Side-chain changes in a minibinder against a VapC family toxin

The binder covered a surface of helices and loops on a type II toxin-antitoxin system VapC family toxin from Thermoplasmata, where nonpolar and aromatic side chains lay among acidic and basic ones. Every structure and every effect on binding described here was predicted by computation, not measured.

Target sequence: MTPGRRVTLDTCVLISYIISKKDGSVVKKVVNKAKEDDELMITDIIRDELLKYPEKKGSRLGKKDIEDALKRLDVPIMVVGPSPSLEELVERYSIRDVADLPILYSVDLSRSTILVTYDDDFFDGSVQGVEAEIMDPLAYLREDDICSGRFVPKNGKTGRIVKSRRS

Starting binder sequence: RSFSSDLSMIRRIVEDYEFEENLTEEEAVELLRNSPEELDIFEDLMELLGPDAKELFNEFIKELT

A model of the two together, with the target as the first chain:
């Protein structure tokens, strides 16, 4: 089966996947869908952010936990090179929290048409400079179910999708 | 990330939990308010939110009232 779309998962989604102990969790299903139905893109920028995550104060994850998870994911790392300076990135992209600009760079350079994230900064209409649909994990997972009509959740929620355009 | 952005991220993860457990919003709110430490997602939220996680979670619960 030919993958139809390139998908980037934000670091918060990948960390949630790594820590999730439930085989049927939304994030486990999201990662499986991205790998099986689409093309999951992981850039060296995203890999490096994941590898730095254990430096976060209070984290229970070690660097080995991240390394083991990346190995289990078994997705080739796309080398896009070091992220440009924030000054250069703000010339190309727009987002409320400039700490998220390297994620937009990864989406752009990987040619991803979908970004999956929990981060509200991607959904407030401020994102510019990439051509992608931005989805929370539930929206990405439910996209096929909505089209097929197979599952309707008890809470009636379908998640969020916004579209970003290159200006 | 801002405090407001963290609260919104908690909301999104809780919505995943509602879906996973087939809960109404009202049922999920009841569980979060009364027995949060018994929920599967509690450890995940504590990890994702970092050293301020308990404060952020308590603020999230206050907003549910």
């Amino acid at each position: 089966m030919t993958p139809g779309r390139r998908v980037t998962l934000d670091t918060c989604v990948l960390i949630s996947y790594i820590i999730s102990k439930k085989d049927g969790s939304v994030v486990k299903k999201v990662v499986n869908k991205a790998k099986e139905d689409d093309e999951l893109m992981i850039t060296d920028i995203i890999r490096d952010e994941l590898l730095k995550y254990p430096e976060k104060k209070g984290s229970r994850l070690g660097k080995k936990d991240i390394e083991d998870a990346l190995k289990r994911l078994d997705v080739p790392i796309m080398v896009v090179g070091p992220s440009p300076s924030l000054e250069e990135l703000v010339e190309r992209y727009s987002i409320r929290d400039v700490a998220d600009l390297p994620i937009l760079y990864s989406v752009d350079l990987s040619r991803s048409t979908i970004l999956v994230t929990y981060d509200d900064d991607f959904f407030d209409g401020s994102v510019q400079g990439v051509e992608a649909e931005i989805m929370d994990p539930l929206a990405y997972l439910r996209e096929d179910d909505i089209c097929s009509g197979r599952f309707v959740p008890k809470n009636g929620k379908t998640g969020r999708i916004v579209k970003s355009r290159r200006s | 990330r801002s405090f407001s952005s963290d609260l919104s991220m908690i909301r999104r993860i809780v919505e995943d939990y509602e879906f996973e457990e087939n809960l109404t919003e009202e049922e999920a709110v009841e569980l979060l308010r009364n027995s949060p430490e018994e929920l599967d997602i509690f450890e995940d939220l504590m990890e994702l939110l970092g050293p301020d996680a308990k404060e952020l979670f308590n603020e999230f619960i206050k907003e549910l009232t």

The 65-residue binder met this surface mainly through its first and third helices. Each trial was compared with the parent, the best design up to that point. All changes were made in the binder.

Trial 1 introduced Met46Glu in helix 3, and predicted affinity was higher. Methionine had made no steady contact, whereas glutamate formed a salt bridge with target Arg60. That pairing may have helped, although contacts also rearranged elsewhere, with binder Arg12 gaining target Phe123 and Asp136. This variant became the parent.

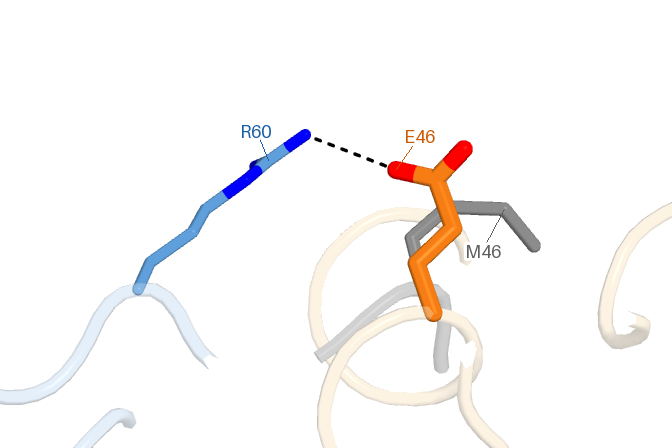
Met46Glu beside target Arg60, with the old side chain in gray, the new one in orange and target residues in blue. These views use one predicted model apiece and draw its polar contacts as dashes; only those that persist from model to model count as bonds in the text.

Trial 2 combined Ser8Ala, Arg12Lys and Glu46Lys, leaving predicted affinity about the same. In helix 1, Ala8 still rested against target Asp120, and Lys12 kept the salt bridge to target Asp136 but lost the one to Asp120. Lys46 made no steady contact. Binder Glu43 took over the pairing with target Arg60, which may have compensated. The parent was retained.

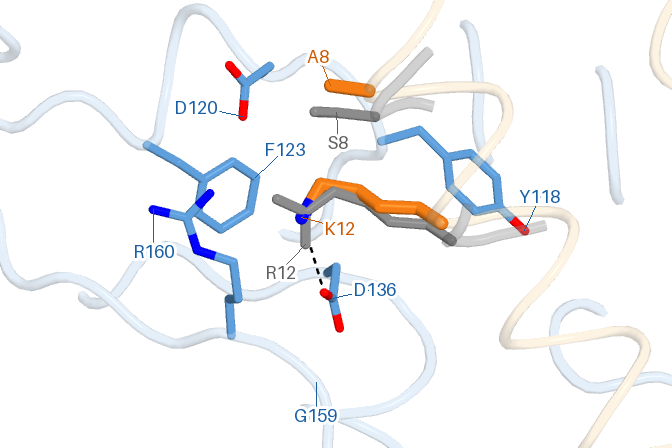
Arg12Lys and Ser8Ala near target Tyr118, Asp120, Phe123 and Asp136.

With Leu64Val in helix 4, trial 3 was expected to be a weaker binder and was dropped. Neither side chain made steady contact with the target, so direct contacts did not explain the result. Valine favors helices less than leucine does, and an effect on the binder's own fold was possible.

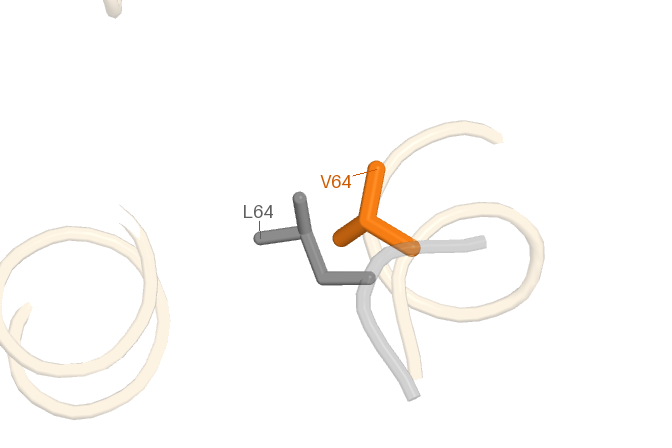
Leu64Val, with no target residue close enough to be drawn.

Trial 4 made Glu21Ser at the end of helix 1, and predicted affinity was much lower. Glutamate had formed a salt bridge with target Lys22, which a short, neutral serine could not replace. The variant could not be placed reliably on the target, so this explanation rested on the parent's structure alone.

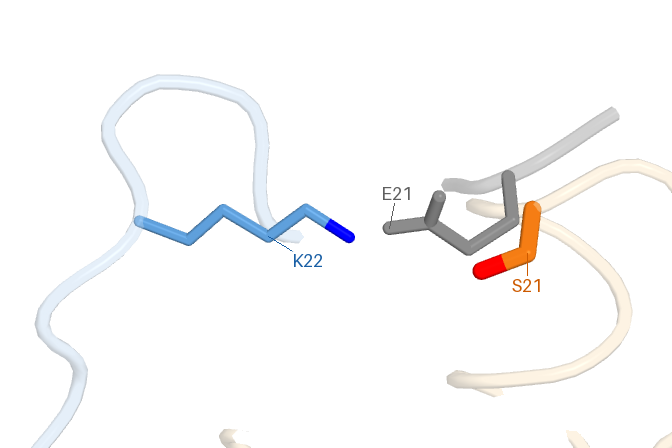
Glu21Ser beside target Lys22.

Glu20Ile and Glu47Lys, in trial 5, gave a much weaker expected binder, with no dependable binding geometry. In the parent, Glu20 had paired with target Lys22 and hydrogen-bonded to the Val26 backbone. Glu47 had lain against target Ile19 and Leu61 while hydrogen-bonding to Tyr53, Ser59 and the Arg60 backbone. Both changes removed a carboxylate from a basic region, and either could have been responsible.

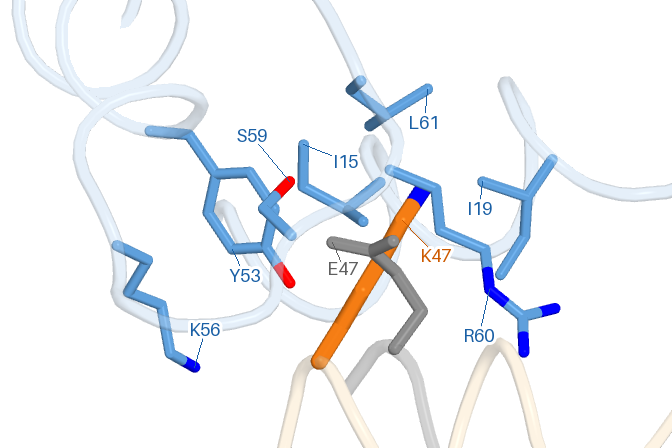
Glu47Lys, laid onto the parent's pose, among target Ile19, Tyr53, Ser59, Arg60 and Leu61.

Trial 6 placed Ile13Trp, Glu15Asp and Asp16Glu in helix 1, lowering predicted affinity. Trp13 lost the contact isoleucine had made with target Tyr118. Asp15 paired with target Lys157 instead of Arg160, while Glu16 preserved the hydrogen bond to Tyr118. The binder shifted, and its Met9 also left Tyr118. Poorer packing around that ring was a plausible cause, though no change was isolated.

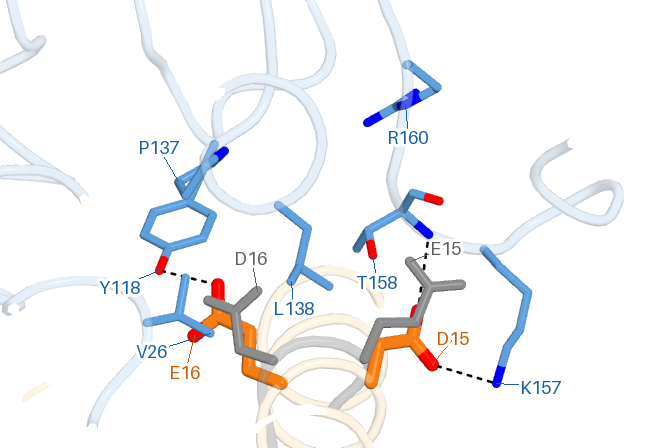
Glu15Asp and Asp16Glu near target Val26, Tyr118, Lys157 and Arg160.

In trial 7, Arg12Lys, Glu21Asp and Glu47Asp together made predicted affinity far lower. Lys12 held only target Tyr118, losing Phe123 and both aspartates, while Asp21 still paired with target Lys22. Asp47 gained a salt bridge to target Arg60 but lost Tyr53, Leu61 and the side-chain hydrogen bond to Ser59. Keeping the same charges was not enough, perhaps because reach and shape also mattered.

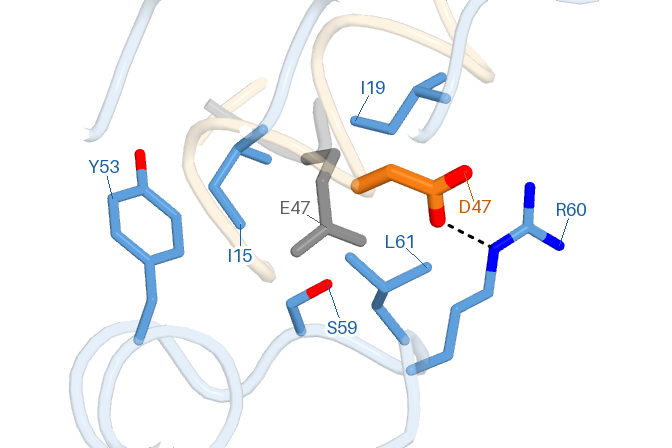
Glu47Asp near target Ile19, Tyr53, Ser59, Arg60 and Leu61.

Trial 8 changed helix 3 by Asp44Ala, Glu46Asp and Leu48Phe, and was expected to be a much weaker binder. Ala44 only grazed target Ile19, against which aspartate had packed. Asp46 kept the bridge to target Arg60, and Phe48, like leucine, lay on target Cys12 and Ile15. The binder shifted, however, and its Arg12 lost target Phe123 and Asp136. Blame could not be divided among the changes.

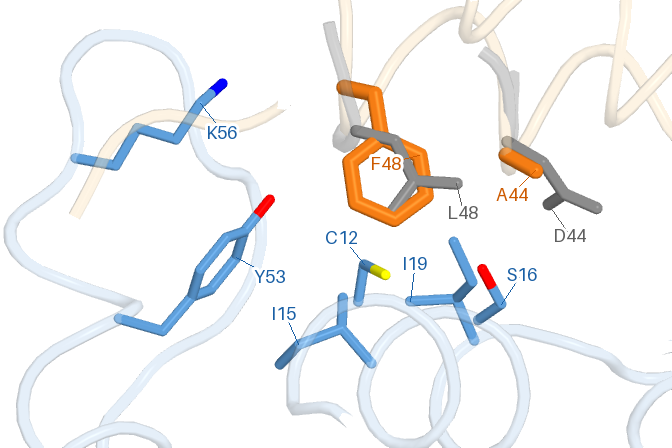
Leu48Phe and Asp44Ala near target Cys12, Ile15, Ser16 and Ile19.

Predicted affinity after Asp16Lys, in trial 9, was much lower. Aspartate had sat against target Val26 and hydrogen-bonded to Tyr118. No trustworthy arrangement emerged for the variant, but a long, positive side chain unable to accept a hydrogen bond probably suited this site poorly.

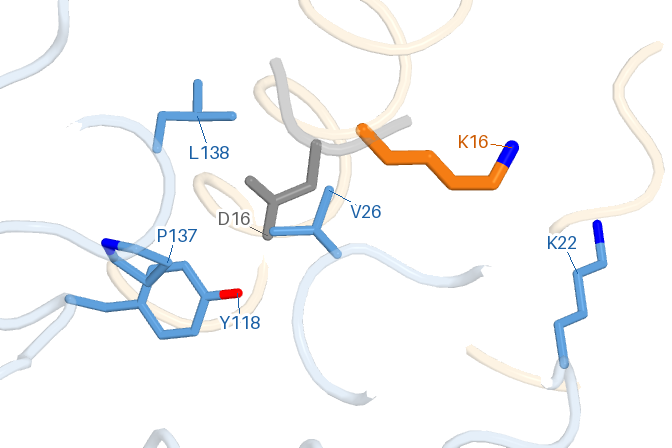
Asp16Lys near target Lys22, Val26, Tyr118 and Leu138.

Trial 10 introduced Ser2Asp in the N-terminal loop, and predicted affinity fell sharply. Serine had only brushed target Arg96, and the variant's placement was uncertain, so contacts offered little explanation. Repulsion from nearby target aspartates, including Asp97 and Asp119, was one possibility.

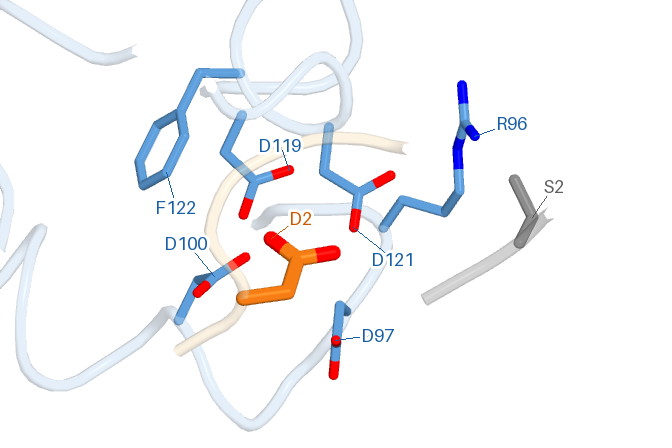
Ser2Asp, laid onto the parent's pose, near target Arg96, Asp97, Asp100, Asp119 and Asp121.

Trial 11 paired Ser8Gly with Asp44Gln and was expected to be a stronger binder. Gly8 gave up most of the contact with target Asp120. Gln44 kept the packing against target Ile19, added Ser16, and hydrogen-bonded to Ser16 and Tyr118. A longer, neutral amide able to donate and accept hydrogen bonds plausibly fitted better, although it was not tested alone. Both changes passed into the new parent.

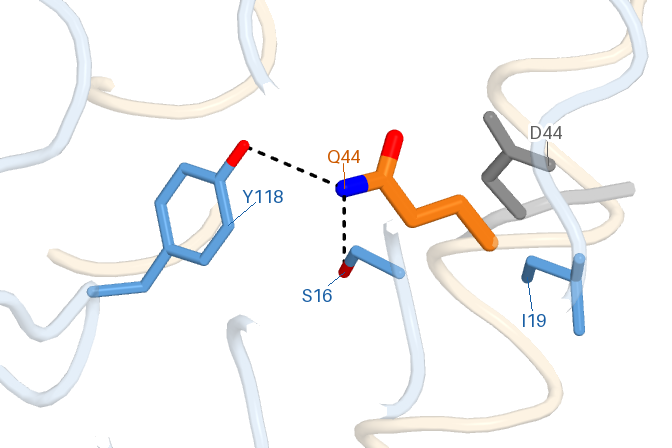
Asp44Gln beside target Ser16, Ile19 and Tyr118.

For Phe19Tyr, Asn34Glu and Phe57Ile, in trial 12, predicted affinity was higher. Tyr19 in helix 1 lay on target Val26, Leu138 and Arg142, as phenylalanine had. Positions 34 and 57, in helices 2 and 4, had no steady target contact before or after. The contacts therefore left the gain unexplained. All three changes were carried forward.

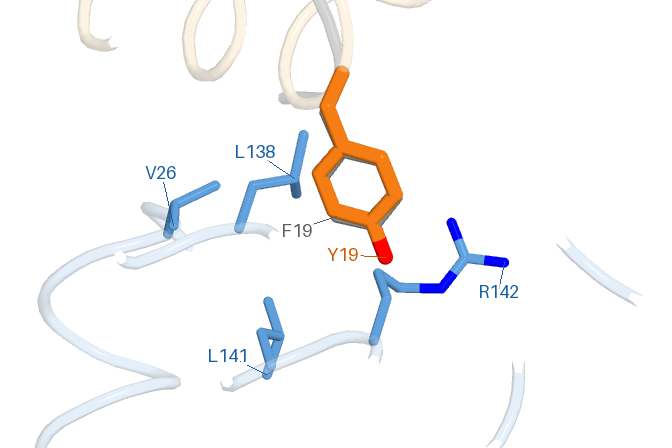
Phe19Tyr beside target Val26, Leu138, Leu141 and Arg142.

Asp16Leu, in trial 13, was expected to be a far weaker binder. Leucine kept target Val26 and Tyr118 and added Pro137 and Leu138, but could not hydrogen-bond to Tyr118. Binder Met9 also lost its packing, and binder Glu20 its hydrogen bond to the Val26 backbone. Together with the lysine result, this suggested that an acceptor here mattered more than added nonpolar contact.

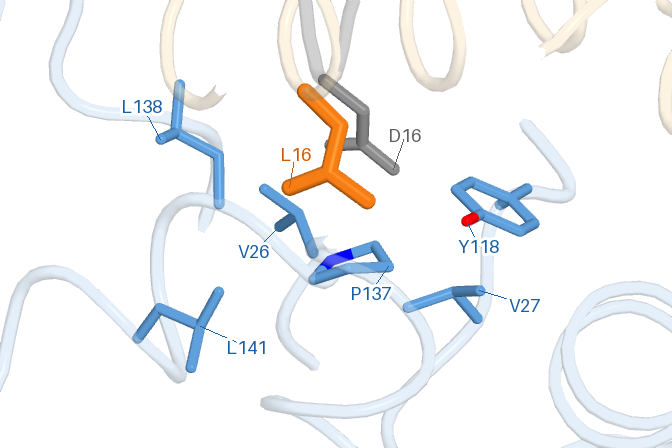
Asp16Leu among target Val26, Tyr118, Pro137 and Leu138.

Trial 14 tested Leu48Phe alone, and predicted affinity was lower. The ring kept target Cys12 and Ile15 and reached Tyr53, but binder Met9 lost Cys12. Phenylalanine may have been too bulky for the site, which could also have contributed in trial 8.

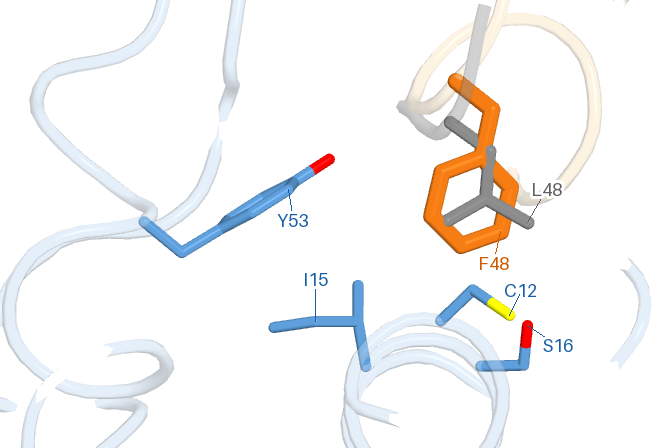
Leu48Phe beside target Cys12, Ile15, Ser16 and Tyr53.

Arg12His left predicted affinity essentially unchanged in trial 15. Histidine preserved the packing on target Tyr118, Phe123 and Asp136, and replaced the salt bridges to Asp120 and Asp136 with hydrogen bonds. A polar donor thus appeared able to stand in for the positive charge. The parent kept arginine.

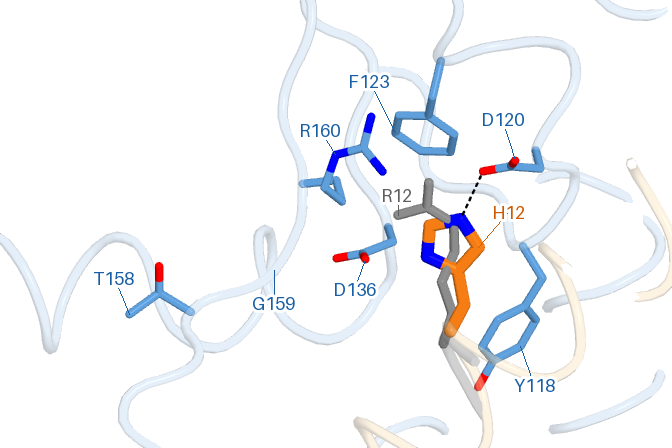
Arg12His among target Tyr118, Asp120, Phe123 and Asp136.

Trial 16, with Arg11Ser and Glu46Trp, was expected to be about as strong a binder as the parent and was not adopted. Ser11 lost arginine's hydrogen bond to target Thr158. Trp46 exchanged the salt bridge for packing on target Gly58 and Arg60 and a hydrogen bond to the Gly58 backbone. Either the lost contacts mattered little or the new ones offset them.

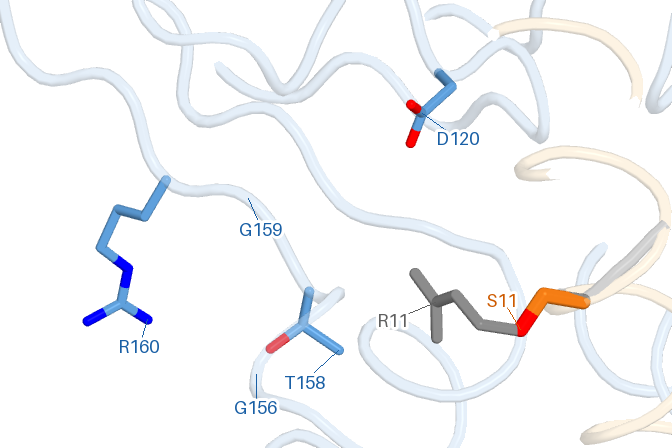
Arg11Ser near target Asp120, Thr158 and Arg160.

Trial 17 combined Arg11Thr with Arg12Leu, and predicted affinity was far lower. Thr11 lost target Thr158, and Leu12 retained only target Tyr118, with no polar group for the aspartates. The binder shifted, its Met9 and Ile13 leaving Tyr118. Since Arg11 had been replaced without net cost in trial 16, Leu12 was the likelier cause, though it was not isolated.

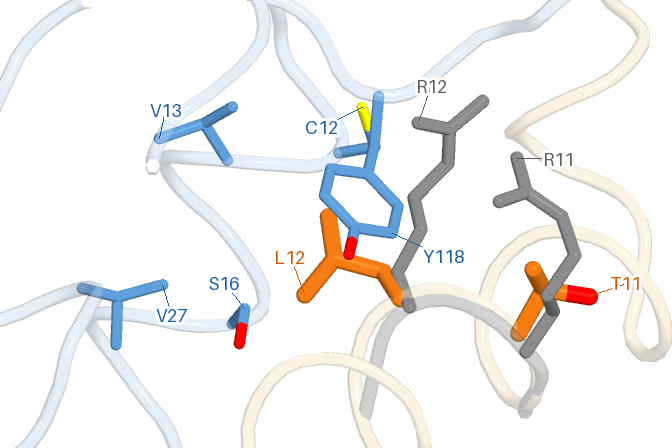
Arg12Leu and Arg11Thr, with the parent laid onto the new pose, near target Cys12, Val13, Ser16, Val27 and Tyr118.

The best design was that of trial 12, carrying Ser8Gly, Phe19Tyr, Asn34Glu, Asp44Gln, Met46Glu and Phe57Ile. Its predicted affinity was much higher than the starting binder's, and its interface was modelled with confidence.

Final binder sequence: RSFSSDLGMIRRIVEDYEYEENLTEEEAVELLRESPEELDIFEQLEELLGPDAKELINEFIKELT

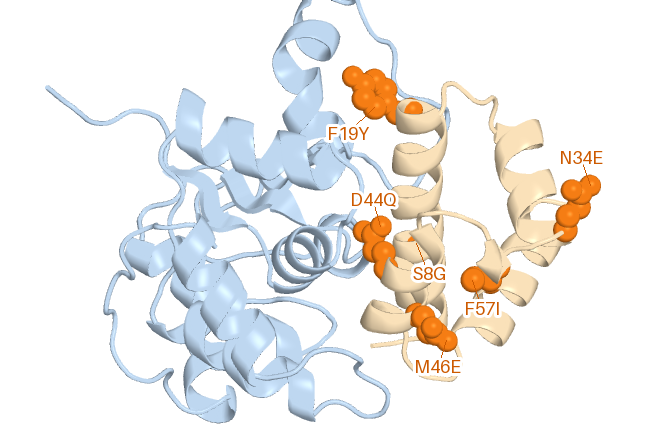
The final complex, with the target in pale blue, the binder in pale orange and side chains differing from the start as orange spheres.

Overall, the predictions favored a binder that surrounded target Tyr118, with nonpolar packing from Met9 and Ile13 and hydrogen bonds from Asp16 and Gln44. They favored a polar donor at binder position 12 facing the target's aspartates, and glutamates at positions 20, 21 and 47 along its basic loops. Leucine suited position 48 and an aromatic ring was retained at 19, while position 46 appeared more tolerant. They disfavored lysine or leucine at 16, serine at 21, aspartate at 2, phenylalanine at 48 and valine at 64. On the less direct evidence of combined changes, leucine at 12 and a shorter or positive side chain at 47 were also best avoided.